The target is an exonuclease domain-containing protein.

Target sequence: MSVLSGPCVAIDFETSGYAAHSACAVGLARIEDGRVTDCFYRLLRPPSARVLFTEIHGLTWPMLRDAPSFAQAWPEAGAILCGAHFLLAHNASFDRRVLLACCRAAGLPAPEAPFLCTLKGSRRSLPLPSKKLNLVCEYFGIALKHHNAASDAQACAEVYLRLRGLGVTDAQMRL

Starting binder: DEEELDEAVKAKAKKLGISKKILKKAKKIAKDDDDTEDKIDALAKEAKNEGVAEIVQIMLMAQKDDDYFKVFKKNVKQ

Modelled complex:
């Protein structure tokens, strides 16, 4: 059995447009001792009322207009992020970019923990023609309500644990 | 389809005023699994064009999920 890293937090964003800071939902799933121990989910008011991706994630401006901004909501994530050695995401280059852009726009410090990418880990280890989250979840038998940030973050956390169980190291998933 | 994504991204880059040289670099950044943020910032400064960041974002979104590619194709027509 591989030695697991310290606490990790999987993150998934839904975005309303092409601006990196256009987050309109965030999901977090904390891993401790080889299992998901806590979750966090918020709808976020994006910087523009124009929501381009409703047909993908189901979020509309009426659902988002009264949600907290990233600046208002993100400090509430402090407890779930506390002491995390890594942040995890499926295609972590995307979620890291969104996180950094949102923190910058909000005037908030970005988390210092480095990112691990479960897409990168999946590409190294799984016999699939595509390593998109829904197909990787299907491969592992992980339940997924795709395009929902809470479900996607929890699924990413589970994928990470399964990849570690297959011998994929944190270094092999490091951005 | 990779060819379809390339054509749609090329069309968007043209609308944003992004040169072929800069677009080639942006595509490389989006395909790289390494830290992309410093590379994006540097390329946007080199190009003096914040549209570089949008191009990279589009490609990262398409890598995350093919459904984003379908929406992007529709938006390029606009």
């Amino acid at each position: 059995m591989s030695v697991l890293s310290g606490p990790c937090v999987a993150i998934d964003f839904e975005t309303s447009g092409y601006a990196a800071h256009s987050a309109c939902a965030v999901g977090l799933a904390r891993i401790e001792d080889g299992r998901v121990t806590d979750c966090f989910y918020r709808l976020l008011r994006p910087p523009s009322a124009r929501v381009l991706f409703t047909e993908i994630h189901g979020l509309t401006w009426p659902m988002l207009r009264d949600a907290p901004s990233f600046a208002q909501a993100w400090p509430e994530a402090g407890a779930i992020l506390c002491g995390a050695h890594f942040l995890l995401a499926h295609n972590a280059s995307f979620d890291r970019r969104v996180l950094l852009a949102c923190c910058r726009a909000a005037g908030l410090p970005a988390p210092e923990a480095p990112f691990l990418c479960t897409l990168k880990g999946s590409r190294r280890s799984l016999p699939l023609p595509s390593k998109k989250l829904n197909l990787v979840c299907e491969y592992f038998g992980i339940a997924l309500k795709h395009h929902n940030a809470a479900s996607d973050a929890q699924a990413c956390a589970e994928v990470y644990l399964r990849l570690r169980g297959l011998g994929v190291t944190d270094a092999q998933m490091r951005l | 389809d990779e060819e379809e994504l390339d054509e749609a991204v090329k069309a968007k880059a043209k609308k944003l005023g992004i040169s072929k040289k800069i677009l080639k670099k942006a595509k490389k950044i989006a395909k790289d699994d390494d830290d992309t943020e410093d590379k994006i910032d540097a390329l946007a400064k080199e190009a003096k064009n914040e549209g570089v960041a949008e191009i990279v974002q589009i490609m990262l979104m398409a890598q995350k999920d093919d459904d984003y590619f379908k929406v992007f194709k529709k938006n390029v027509k606009q």

All structures and binding effects here are predictions from modelled interfaces, not measurements.

## Design 1: D34E, E37W

Binder loop residue D34 grazes target S93, K120 and L175, while helical E37 forms a salt bridge with target R97. The variant is predicted to bind about the same, so neither change is kept. E34 makes a backbone hydrogen bond to target S93, and W37 lies against target R97, L100, A101 and R104. The broader packing may offset the lost charge pair.

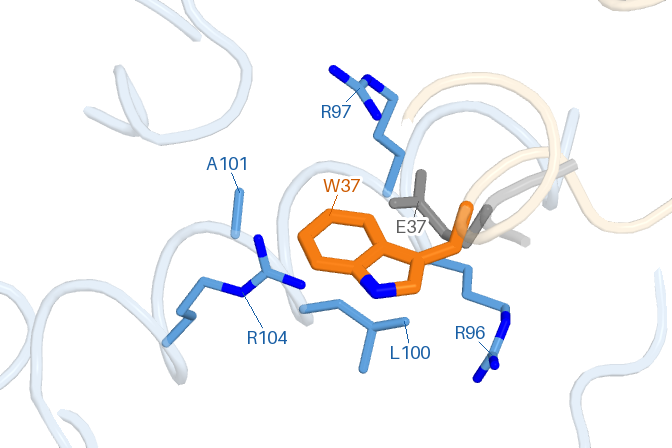
E37W near target R97, L100 and R104, with the old side chain gray, the new one orange and target residues blue. In every panel, a dashed line is a polar contact in that particular model; the text counts only contacts that most of the models share.

## Design 2: E54D, I58L, K74E

Binder E54 and I58 rest on target Y18, and binder K74 pairs with target E55. Predicted affinity declines from the running best. L58 still reaches the tyrosine, but the shorter D54 hardly does, and E74 has no stable partner. Thinner packing and an acid replacing the partner of target E55 are both plausible costs.

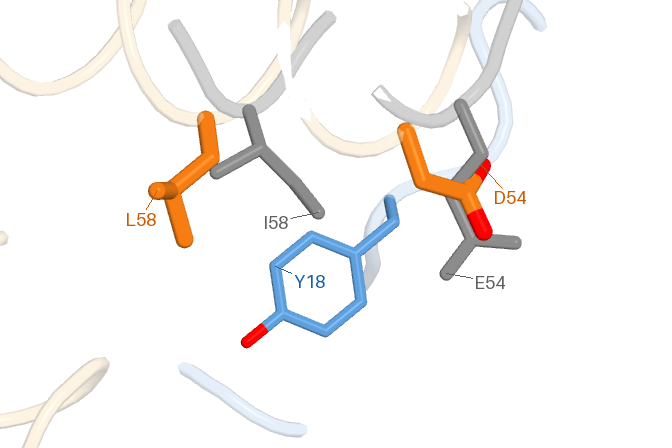
I58L and E54D beside target Y18.

## Design 3: I58V, L60T

Binder I58 contacts target Y18. Binder L60 sits against target S93 and F94, with a backbone hydrogen bond to target N91. Calculations indicate that the changes disfavor complex formation. V58 keeps its contact, while T60 trades all of leucine's for a hydrogen bond to target R97. A small polar residue probably covers this patch poorly.

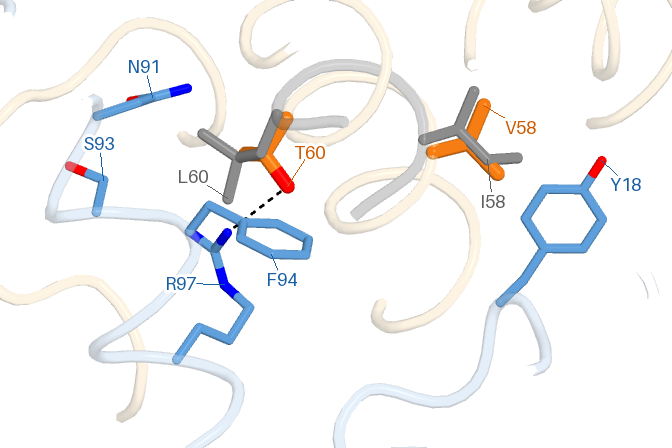
L60T and I58V with target Y18, N91, S93, F94 and R97.

## Design 4: K64I, Y68H

Binder K64 forms salt bridges with target D12 and D95 and leans on target F94. Binder Y68 hydrogen-bonds to target E14 and packs against target F53 and I56. The variant is expected to lose affinity relative to the running best. Both new residues keep the packing without the polar contacts, and binder D65 loses its hydrogen bond to target H147. That neighboring loss may matter, but neither change can be singled out.

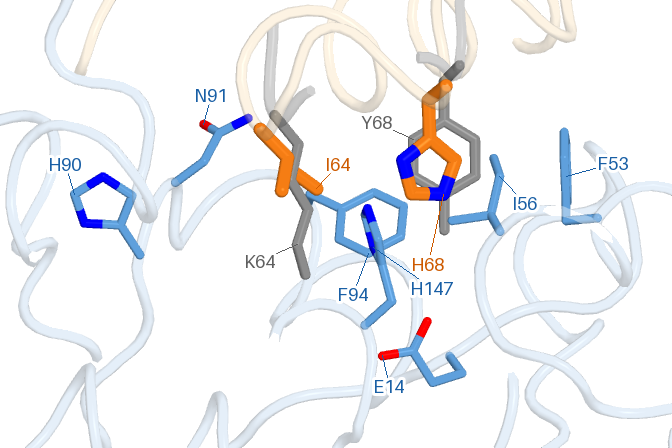
K64I and Y68H among target E14, F53, I56, F94 and H147.

## Design 5: D35N, Q57S

Binder loop residue D35 pairs with target R96. Helical Q57 lies against target Y18 and F94 and hydrogen-bonds to target R97. With these changes, affinity is lost in the prediction. Neutral N35 only brushes the arginine. S57 hydrogen-bonds to target R97 and the Y18 backbone but no longer reaches F94. The missing charge pair and reduced packing likely outweigh the gains, which include a salt bridge from binder D41 to target R104.

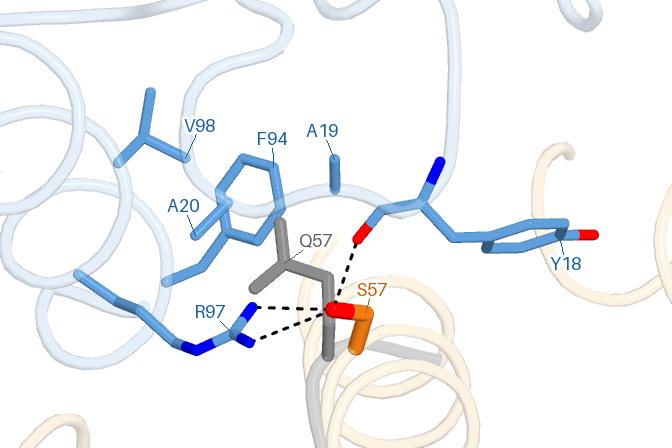
Q57S near target Y18, A20, F94 and R97.

## Design 6: D67K, Y68V

Binder D67 touches target I56 and hydrogen-bonds to target H147, and binder Y68 contacts target E14, F53 and I56. For predicted binding the pair is neutral, and it is not kept. Both new residues contact only target I56, while binder Q57 gains target A20 and binder Q63 hydrogen-bonds to target N91. Either these gains compensate or the lost contacts contribute little.

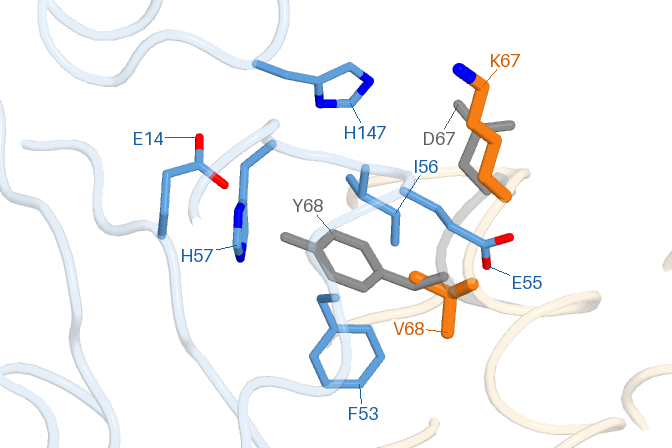
Y68V and D67K with target E14, F53, I56 and H147.

## Design 7: D32S, F72W

Binder loop residue D32 skims target S93, and helical F72 rests on target Y18. This variant is predicted to bind worse. S32 makes no lasting contact. W72 stays on the tyrosine, but binder Q57 slips off it and binder E37 stops packing against target R97. The larger ring may shift the binder's seating.

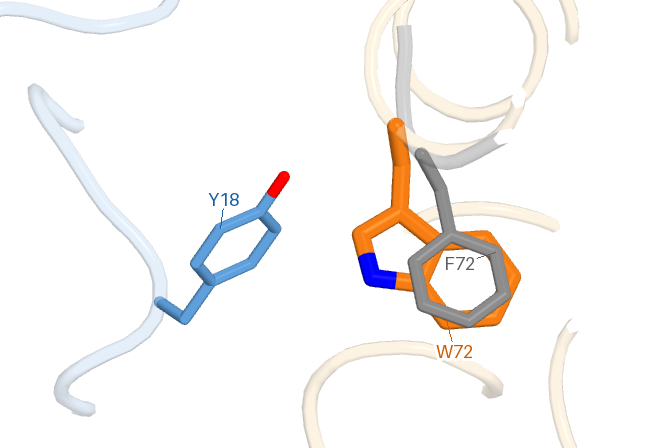
F72W beside target Y18.

## Design 8: E37W, K64E

Binder E37 pairs with target R97, and binder K64 with target D12 and D95. Computed affinity falls below the running best. W37 lies on the arginine, while E64 only grazes target S130 and K132. Binder L60 leaves target F94, and binder D65 loses its hydrogen bonds to target H146 and H147. Since E37W was tolerated in design 1, the likelier cause is repulsion between E64 and the target's aspartates.

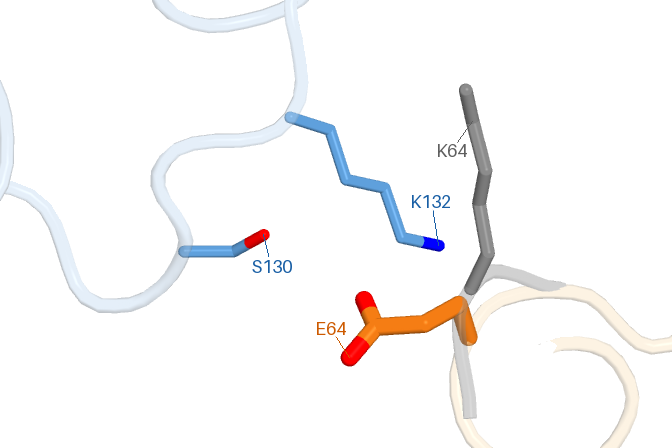
K64E near target S130 and K132, with the old binder laid onto the new pose.

## Design 9: E37R, L60I, D66N

Binder E37 and D66 form salt bridges with target R97 and K132, and binder L60 contacts target N91, S93 and F94. Calculations indicate that this set strongly disfavors complex formation. No reliable binding arrangement emerges, so contacts cannot explain the result. Removing two acids that face positive residues, and making one of them positive, is a plausible cause.

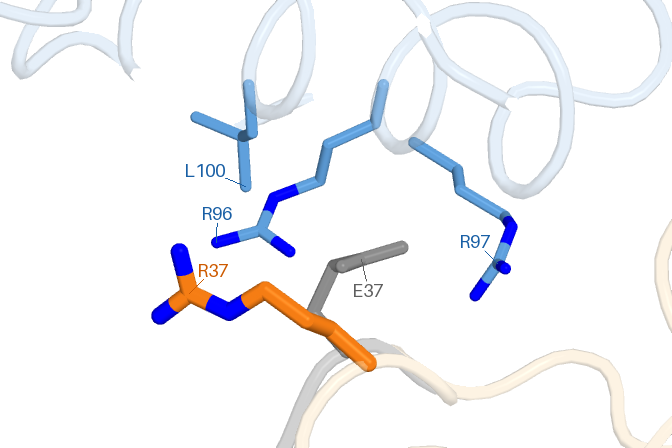
E37R with target R96, R97 and L100.

## Design 10: D65T, D66W

Binder loop residue D65 hydrogen-bonds to target H146 and H147, and binder D66 pairs with target K132. The variant shows a predicted loss in affinity. T65 touches target H147 without either hydrogen bond, and W66 scarcely meets the lysine. This polar patch appears to suit carboxylates better than uncharged replacements.

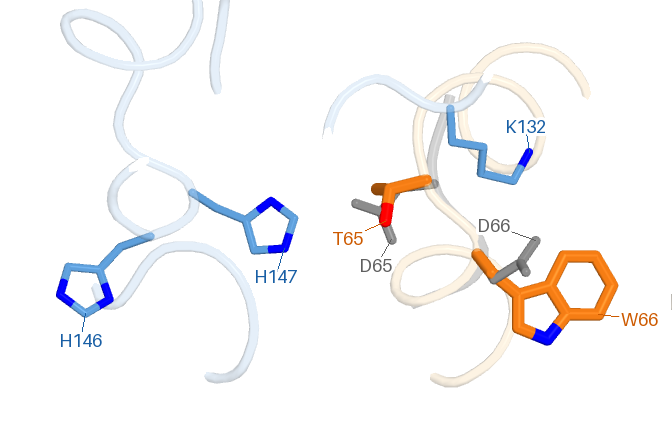
D65T and D66W beside target K132, H146 and H147.

## Design 11: L60F, D65E

Binder L60 contacts target N91, S93 and F94, and binder D65 bonds to target H146 and H147. Modelled affinity is lost as a result of these changes. F60 keeps leucine's contacts and adds target R97, but E65 hydrogen-bonds only to target H146, and binder D35 loses its salt bridge to target R96. The longer side chains may disturb the surrounding polar contacts.

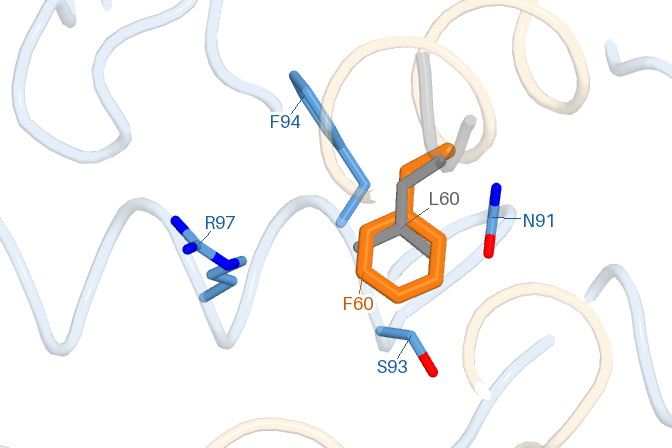
L60F with target N91, S93, F94 and R97.

## Design 12: T36I, K64L

On separate binder helices, T36 brushes target S93, while K64 pairs with target D12 and D95 and touches F94. For predicted binding the changes are beneficial, and this design becomes the running best. I36 settles on target S93, L64 packs against target N91 and F94, and binder D33 gains a backbone hydrogen bond to target K120.

Lysine's salt bridges are evidently dispensable, perhaps because burying a charge is costly. Leucine may fit better than the beta-branched isoleucine of design 4, though the accompanying changes differ.

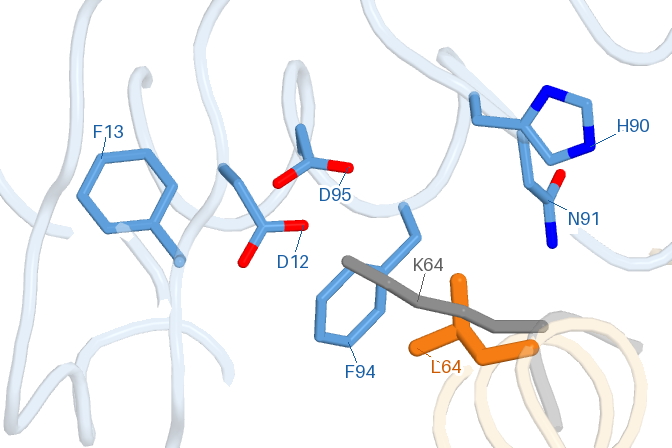
K64L among target D12, N91, F94 and D95.

## Design 13: E37Y, F72M

In the running best, binder E37 pairs with target R97 and touches L100, while binder F72 rests on target Y18. The variant is predicted to bind much worse. Y37 leaves target R97, keeping L100 and hydrogen-bonding to R104, and M72 touches target Y18 and F53. Binder L60 loses target N91 and S93, and binder D33 loses its bond to K120. Tryptophan was tolerated at position 37, so this wider disruption may matter more than the salt bridge alone.

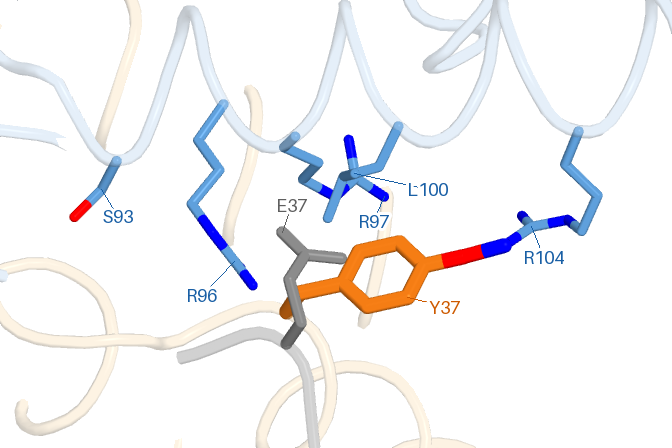
E37Y near target R97, L100 and R104.

## Design 14: A53K, Q57M

Binder A53 lies just within reach of target R97. One helical turn along, Q57 hydrogen-bonds to that arginine and contacts target Y18 and F94. Predicted affinity improves, making this the running best. M57 packs against target Y18, A20, F94 and R97, and its flexible, nonpolar chain probably suits that largely hydrophobic hollow. K53 puts a positive charge near the arginine, so its contacts do not explain the gain.

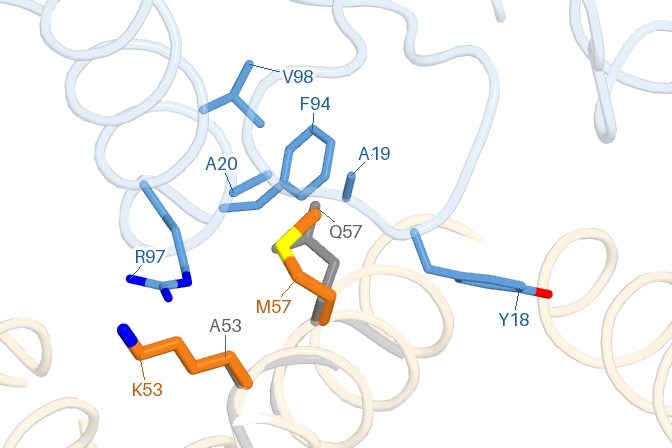
Q57M and A53K with target Y18, A20, F94 and R97.

## Design 15: D67A, F69I, N75L

On the binder's last helix, D67 touches target I56, F69 has no regular target contact, and N75 grazes target Y18 and L52. Calculations indicate that the changes favor complex formation, and all three join the running best. A67 hardly reaches the target and I69 stays clear, but L75 packs against target Y18 and L52, and binder F72 gains target F53. Better hydrophobic coverage is the likely reason, though no change is tested alone.

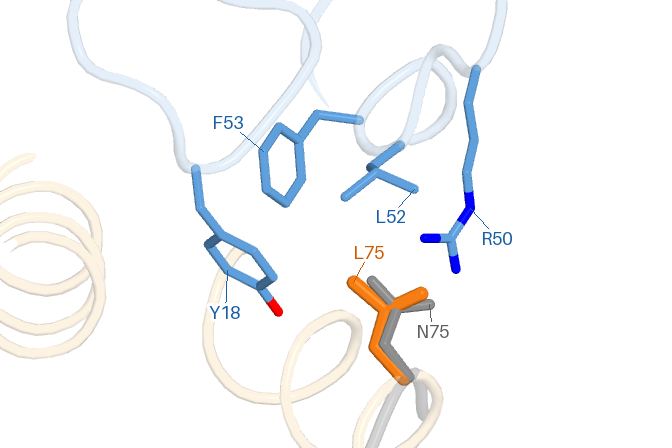
N75L beside target Y18, R50, L52 and F53.

## Design 16: E54L, M57F

Binder E54 rests on target Y18, and binder M57 now contacts target A20, F94 and R97. The variant is expected to show a large loss in affinity. L54 stays on the tyrosine. F57 touches target Y18 and F94 but loses A20 and R97, and binder D35 and E37 lose packing against target R96 and L100. A rigid ring may fit where methionine bends only by displacing its neighbors.

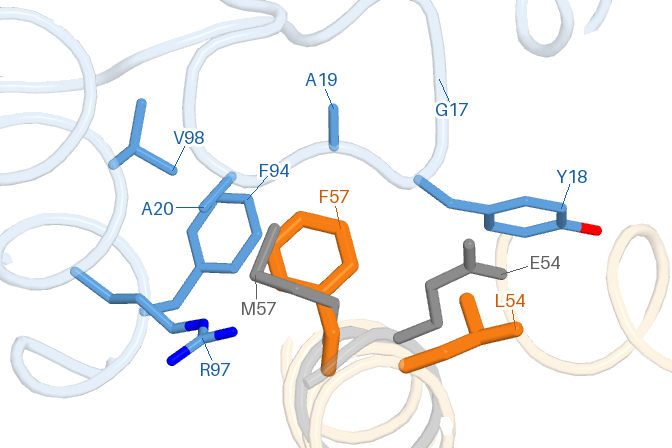
M57F and E54L with target Y18, A20, F94 and R97.

## Design 17: I40E, L60Q, Q78W

Binder I40 lies against target R97, L60 contacts target N91, S93 and F94, and terminal Q78 skims target R50. Predicted affinity drops sharply with these changes. The complex cannot be modelled with confidence, leaving no contacts to interpret. Making two hydrophobic interface residues polar may be responsible.

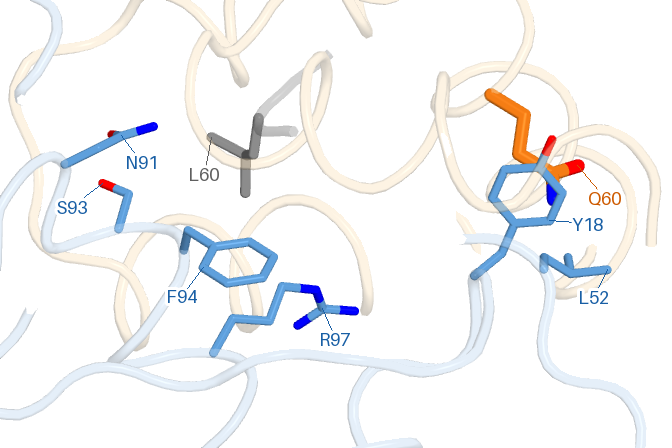
L60Q near target N91, S93 and F94, with the variant laid onto the earlier design's pose.

## What the predictions favor

The overall best is design 15, carrying T36I, A53K, Q57M, K64L, D67A, F69I and N75L. It is predicted to bind far better than the start, with a confidently modelled interface.

Final binder: DEEELDEAVKAKAKKLGISKKILKKAKKIAKDDDDIEDKIDALAKEAKNEGVKEIVMIMLMAQLDDAYIKVFKKLVKQ

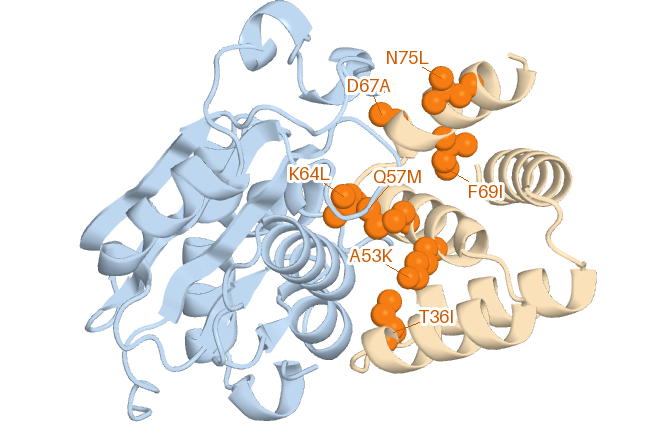
The final complex, with the target pale blue, the binder pale orange and side chains that differ from the start as orange spheres.

Because changes come in groups, preferences at single positions are inferences. The predictions favor a hydrophobic center: binder M57, L60, M61 and L64 around target F94, with I36 on target S93 and I40 on R97. Binder I58, F72 and L75 cover target Y18, and binder Y68 and V71 meet target F53 and I56, although valine is tolerated at 68 alongside D67K. Flexible or medium-sized nonpolar side chains do well, and every variant replacing L60 or F72 fares worse.

Around that center, the predictions favor acids at binder 35, 37 and 66, facing target R96, R97 and K132, though 37 also tolerates tryptophan. They also favor aspartate at binder 65 for target H147 and lysine at binder 74 for target E55. They argue against an acid at binder 64, reversed charges at 37 or 74, polar residues at 60, and larger aromatic side chains at 57, 60 or 72.